Engineer: The target is a bacterial DUF2203 domain-containing protein: MSDEPEDTLEADGELPGRRLYTVAGANALIPHLGRVFDRLDAGRVQIQELVEELASLGVQIGHAVPPPLAADPEVRPLLEVLFEVNEELREVLSELSELGVEIKGLDGLVDVRSRYEGRIVYLCWRRGEPAFTHWHELEAGFPGRAPILEADDFEGTLLV

The starting minibinder is: MKNFTFFEVMEKFYEYVFKDKKDELTDDELLSVSVAEARILLYFWEGENKFSEEEFEELVKEFQ

Co-folded model of the target and the binder:
Amino acid sequence: MSDEPEDTLEADGELPGRRLYTVAGANALIPHLGRVFDRLDAGRVQIQELVEELASLGVQIGHAVPPPLAADPEVRPLLEVLFEVNEELREVLSELSELGVEIKGLDGLVDVRSRYEGRIVYLCWRRGEPAFTHWHELEAGFPGRAPILEADDFEGTLLV
Amino acid sequence: MKNFTFFEVMEKFYEYVFKDKKDELTDDELLSVSVAEARILLYFWEGENKFSEEEFEELVKEFQ
């Protein structure tokens, strides 16, 4: 009885970051990944605009906002919007992390783990590609990726 | 020199900012750090998509 049902405490100590994907399973993520990167792009623009507006009001970029300034009626609503945007982006990125999706670059590089020839590897996707068509060893990175020649060679885990 | 991912930097930032807080943070306290969080996010977009330990330490000093 190696694991108890109360291992639902995995939210406290252990995450299922070891999920393995088949090629088909990874491809099923692509519409969601596209929406994630679209939201990240929009969030970048939102943050840039808010930071510029805050700077015009004297809010120093990269520092904690002093309490009197954070209470200023012209500043505080902007900080509230900025907080909401930050929270939304964190939630989006956290969701991907819980699915075992590794964003290797905010410009659109994604890896997910799979099993190939008895070892763990990455299935590799770049934003704009219609499918996961390449893989690489854990240490090789994007420059070392090779084409997937037979999708059925890549094994995943079942989620229940 | 070690480079951190976005998730690792955000976790370290929250740990540093809140490590000595005994009570729950007020809304004002959370709002006051929002610009620093936005800077971290923009840095990853405009930078090399990584964050060195030295860069993190400098960011944290500026947060004071």

Analyst: Every structure and outcome here is computed, and none is confirmed by experiment.

Engineer: The first step changes the binder's aspartate 28 to arginine, alanine 36 to glutamate and alanine 38 to glycine. What happens?

Analyst: It is predicted to be damaging. In the parent, meaning the best design so far, Asp28 forms a salt bridge with target Arg76, Ala36 grazes target Gly62, and Ala38 rests on target Leu82. The variant cannot be placed reliably, so charge repulsion and a loosened helix are only possible explanations.

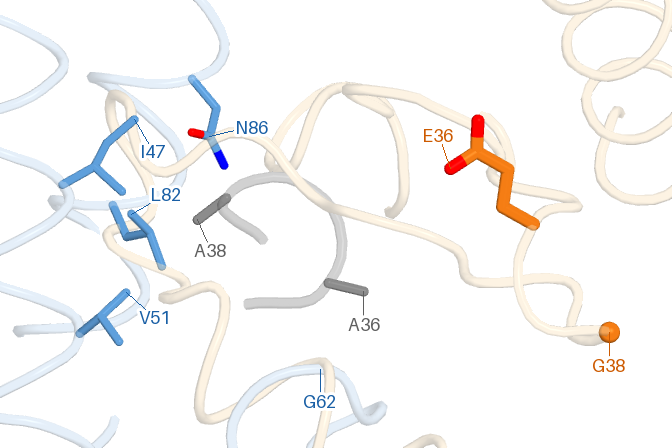
Alanine 38 to glycine and alanine 36 to glutamate are overlaid on the parent's pose near target Gly62 and Leu82, with old side chains gray, new ones orange and target residues blue. Throughout, dashed lines are the polar contacts of just the one model drawn; the discussion ignores those that don't recur across predictions.

Engineer: Leucine 30 to proline, with leucine 59 to glutamate?

Analyst: The pair is predicted to be damaging. The parent's leucines meet target Phe83 and, faintly, Gly62. No dependable pose emerges, perhaps because proline distorts the binder's second helix.

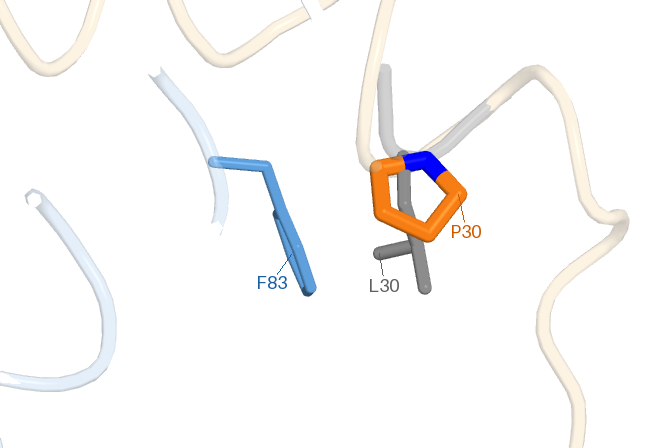
Leucine 30 to proline is shown beside target Phe83.

Engineer: Serine 34 to glutamine and valine 35 to methionine?

Analyst: These are predicted to be tolerated, without gain, so the parent stays. Binder Gln34 keeps target Phe83 and Asn86 but loses Leu82, while binder Met35 reaches target Val65 as well as Ile61. The changes may offset each other.

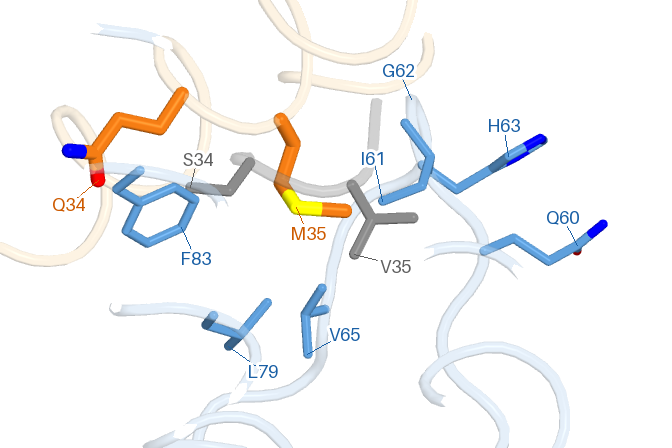
Serine 34 to glutamine and valine 35 to methionine appear near target Ile61, Val65 and Phe83.

Engineer: Alanine 38 to valine, with phenylalanine 44 to threonine?

Analyst: A damaging effect is predicted. The originals lie against target Leu82 and Leu106, respectively. Crowding or lost hydrophobic contact could be responsible, but the new arrangement is uncertain.

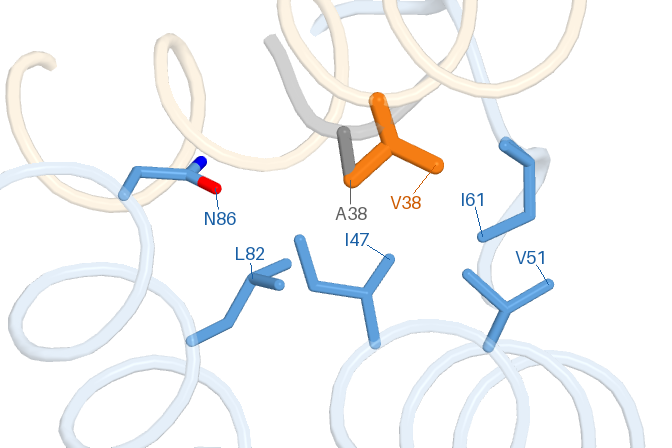
Alanine 38 to valine appears near target Leu82 and Asn86.

Engineer: Methionine 10 to glutamate, serine 34 to leucine and tryptophan 45 to tyrosine?

Analyst: This step is predicted to be damaging. Binder Trp45 spans target Leu40, Arg44 and Leu106, which a smaller ring may cover poorly. Without a trustworthy pose, no single replacement takes the blame.

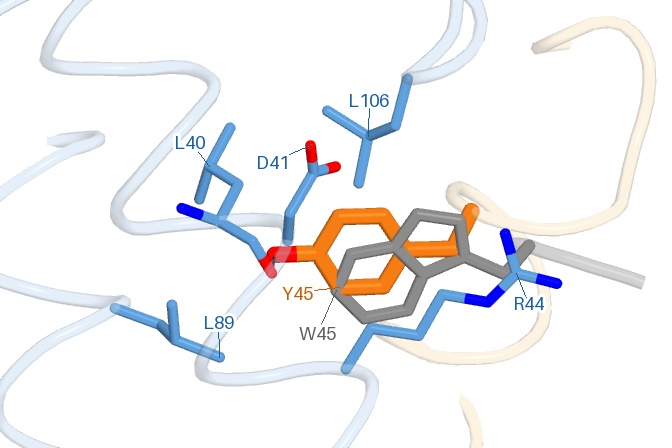
Tryptophan 45 to tyrosine is shown among target Leu40, Arg44 and Leu106.

Engineer: Phenylalanine 7 to tyrosine and glutamate 37 to proline?

Analyst: Together they are predicted to be advantageous, and both enter the parent. Binder Tyr7 leaves target Leu93, keeps Ser97 and adds Glu102 and Ile103. It also hydrogen-bonds to the target's Val101 backbone, presumably through its new hydroxyl. Binder Pro37 still touches target Asn86 but gives up glutamate's hydrogen bond there and its salt bridge to target Arg90. Tyrosine's gains may outweigh those losses.

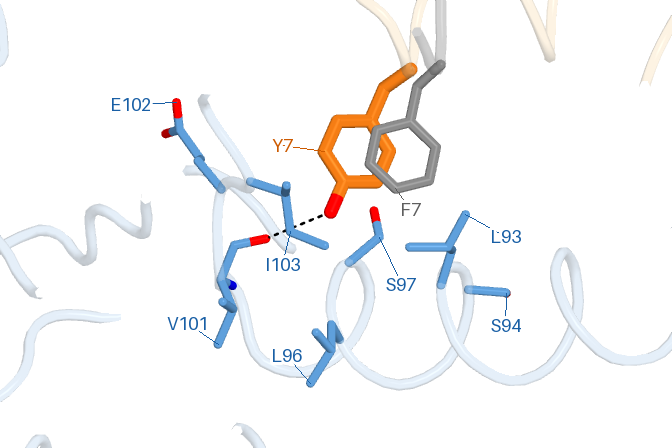
Phenylalanine 7 to tyrosine appears beside target Ser97, Val101, Glu102 and Ile103.

Engineer: Serine 32 to glutamine, with phenylalanine 63 to leucine?

Analyst: That is predicted to be damaging. Binder Gln32 trades one hydrogen bond to target Val65 for contact with Val65 and Pro67. Binder Leu63 loses the ring's contact with target His63 and only brushes Ala64, a plausible cost.

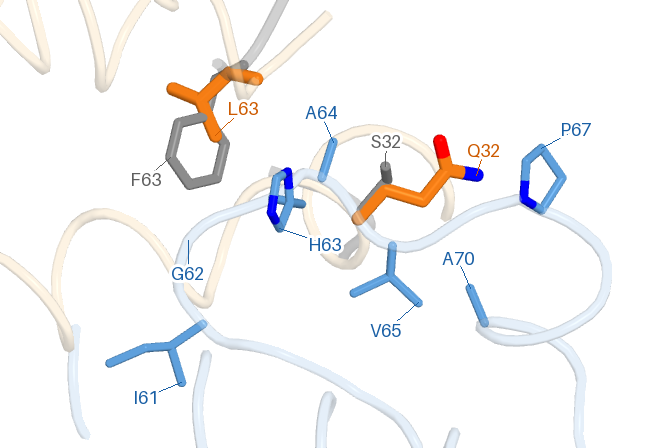
Serine 32 to glutamine and phenylalanine 63 to leucine appear along target His63, Ala64 and Val65.

Engineer: Alanine 38 to methionine and phenylalanine 63 to glutamate?

Analyst: Severely damaging, the prediction says. The binder finds no clear placement. Methionine may be too long beside target Leu82, and glutamate may substitute poorly for a ring against target His63.

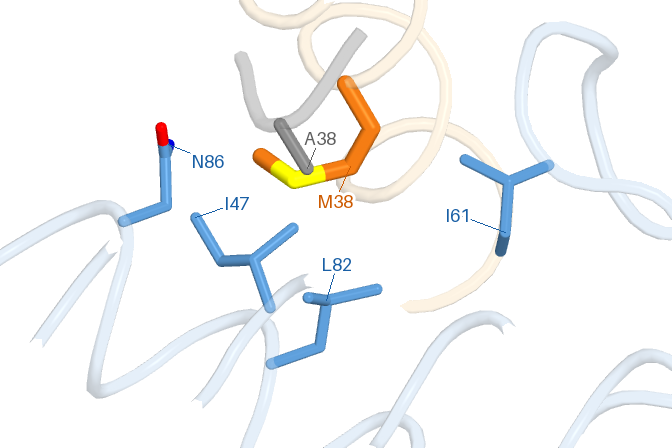
Alanine 38 to methionine is shown near target Ile47 and Leu82.

Engineer: Leucine 31 to isoleucine, arginine 39 to lysine and phenylalanine 44 to lysine?

Analyst: These are predicted to be strongly damaging. In the parent, Leu31 meets target Leu79, Arg39 hydrogen-bonds to the target's Gly62 backbone, and Phe44 covers target Leu106. A charge beside that leucine is probably unwelcome, though the new contacts are unresolved.

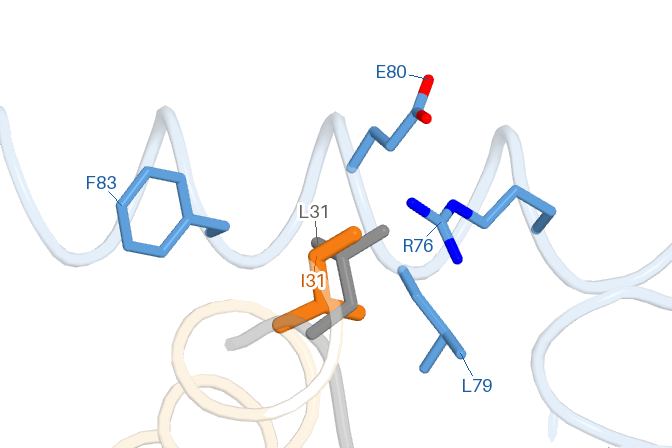
Leucine 31 to isoleucine appears beside target Arg76, Leu79 and Glu80.

Engineer: Threonine 5 to asparagine, leucine 31 to phenylalanine and proline 37 to glutamine?

Analyst: The combination is predicted to be highly advantageous and becomes the parent. Binder Phe31 keeps target Arg76, Leu79 and Glu80 and adds Ala70. Binder Gln37 hydrogen-bonds to both the backbone and side chain of target Asn86, while binder Asn5 merely grazes target Lys104. The broader ring and restored polar pairing may both contribute.

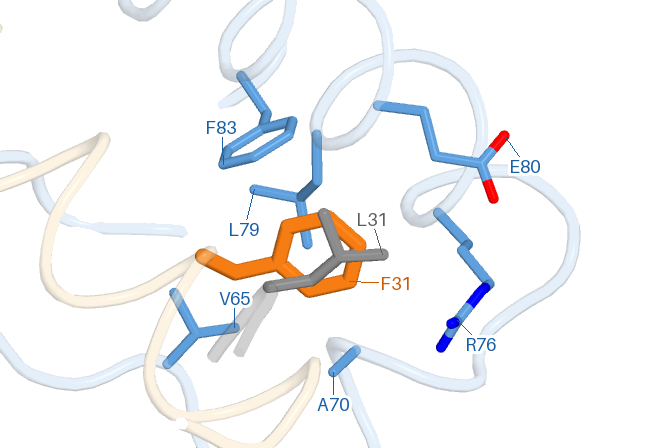
Leucine 31 to phenylalanine is shown among target Ala70, Arg76 and Leu79.

Engineer: Phenylalanine 18 to tyrosine, with serine 32 to glutamine?

Analyst: An advantageous effect is predicted, and both carry forward. Like their predecessors, binder Tyr18 leans on target Arg90 and binder Gln32 hydrogen-bonds to the target's Val65 backbone, which explains little. The benefit may come from binder Phe31 shifting onto target Val65, Pro67 and Pro68. Gln32 also featured in a damaging pair, so context appears to matter.

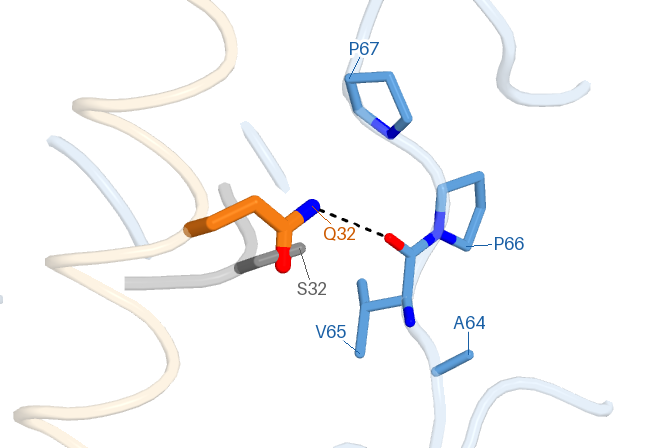
Serine 32 to glutamine appears beside target Ala64, Val65 and Pro67.

Engineer: Leucine 30 to lysine, alanine 38 to isoleucine and serine 52 to proline?

Analyst: They are predicted to be damaging. Binder Lys30 loses target Phe83, and position 52 stays off the interface. Binder Ile38 presses on target Leu82 and Asn86, possibly explaining why binder Ser34 loses its hydrogen bond to the latter.

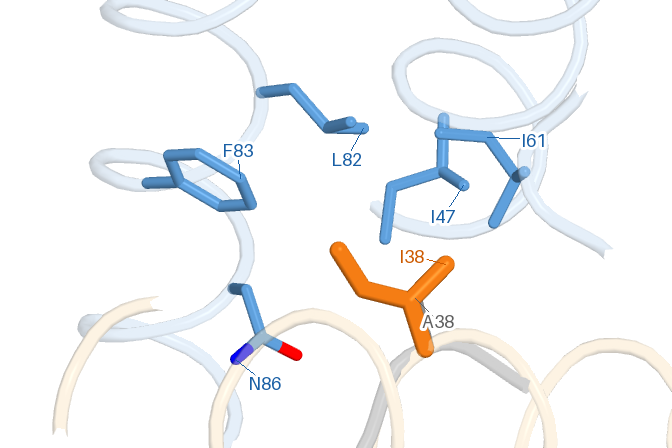
Alanine 38 to isoleucine is shown near target Leu82, Phe83 and Asn86.

Engineer: Serine 34 to alanine and valine 35 to isoleucine?

Analyst: This pair is predicted to be very damaging. Binder Ala34 retains the backbone hydrogen bond with target Asn86, and binder Ile35 settles against target Ile61 and Leu79, so local contacts hardly explain it. Farther away, binder Tyr7 loses its backbone bond to target Ile103, suggesting a shifted fit.

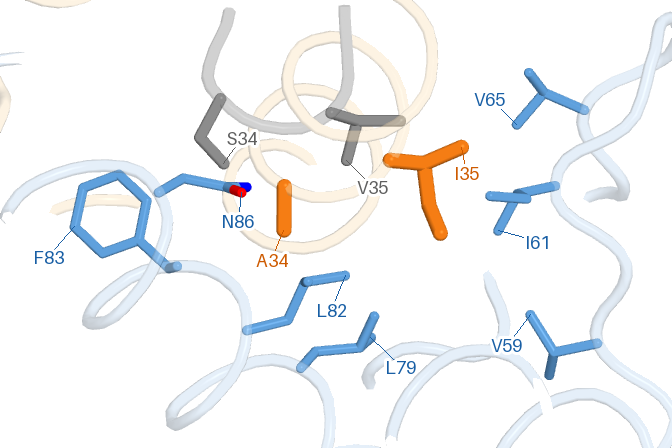
Serine 34 to alanine and valine 35 to isoleucine appear near target Ile61, Leu79 and Phe83.

Engineer: Alanine 38 to isoleucine, with tyrosine 43 to valine?

Analyst: The predicted effect is damaging. Neither residue at 43 steadily touches the target. Binder Ile38 reaches target Ile47, Leu82 and Asn86, but binder Tyr18 and Leu30 lose target Arg90 and Phe83, respectively.

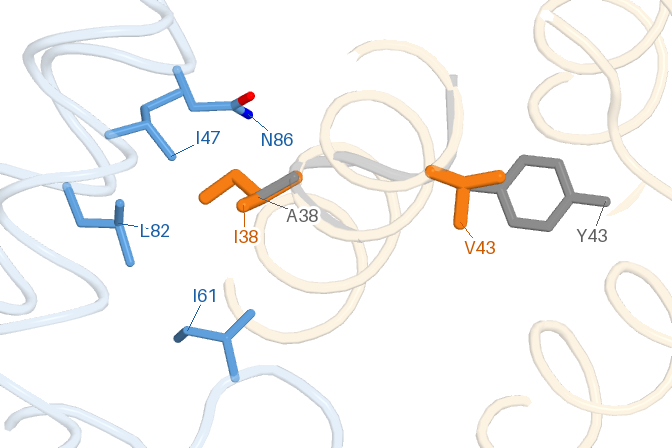
Alanine 38 to isoleucine and tyrosine 43 to valine are shown with target Ile47 and Leu82.

Engineer: Aspartate 20 to glycine, with alanine 38 to isoleucine?

Analyst: This too is predicted to be damaging. Loop position 20 has no steady target contact either way. Binder Ile38 again meets target Ile47, Leu82 and Asn86, while binder Leu30 loses target Phe83. Bulk at 38 may displace its neighbors, although no step isolates it.

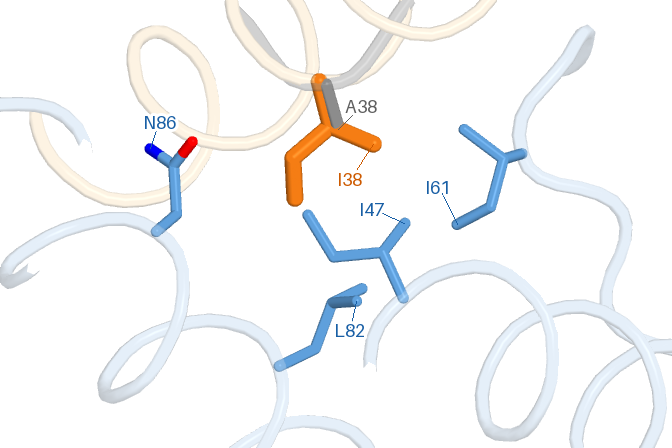
Alanine 38 to isoleucine appears among target Ile47, Leu82 and Asn86.

Engineer: Tyrosine 7 to isoleucine and phenylalanine 31 to leucine?

Analyst: These replacements are predicted to be severely damaging. Binder Ile7 loses target Glu102, Lys104 and the backbone bond to Ile103. Binder Leu31 leaves target Val65, Pro67 and Pro68 for Arg76 and Glu80. The smaller side chains apparently lack the rings' reach.

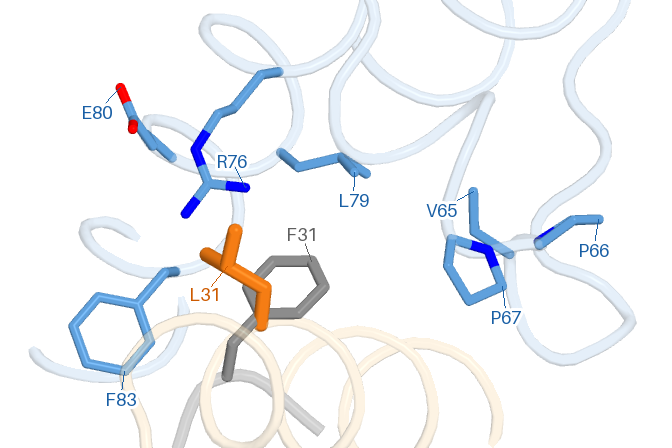
Phenylalanine 31 to leucine is shown with target Val65, Pro67 and Leu79.

Engineer: Which design comes out best?

Analyst: The parent carrying Asn5, Tyr7, Tyr18, Phe31, Gln32 and Gln37, predicted to be far better than the start: MKNFNFYEVMEKFYEYVYKDKKDELTDDELFQVSVAQARILLYFWEGENKFSEEEFEELVKEFQ

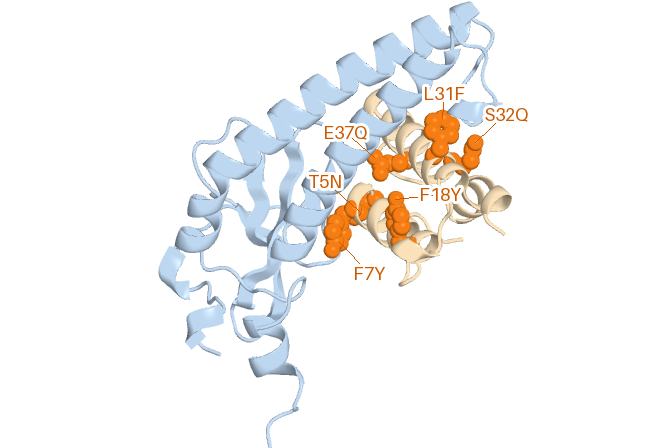
The whole complex shows the target pale blue, the binder pale orange and side chains changed from the start as orange spheres.

Engineer: What does this target want from a binder?

Analyst: The predictions favor aromatic anchors: Tyr7 on the target's Glu102 to Lys104 strand, Phe31 between its Pro67 loop and Leu79 helix, and Phe44 and Trp45 around its Leu106. They also favor hydrophobic Leu30 against target Phe83, Tyr14 and Tyr18 against target Arg90, and hydrogen bonds from Ser34 and Gln37 to target Asn86 and from Gln32 and Arg39 to the target's loop backbone.

They favor keeping alanine at binder position 38, and disfavor shrinking the anchoring rings or putting charges at hydrophobic contacts. Because every step combines replacements, these preferences remain inferences.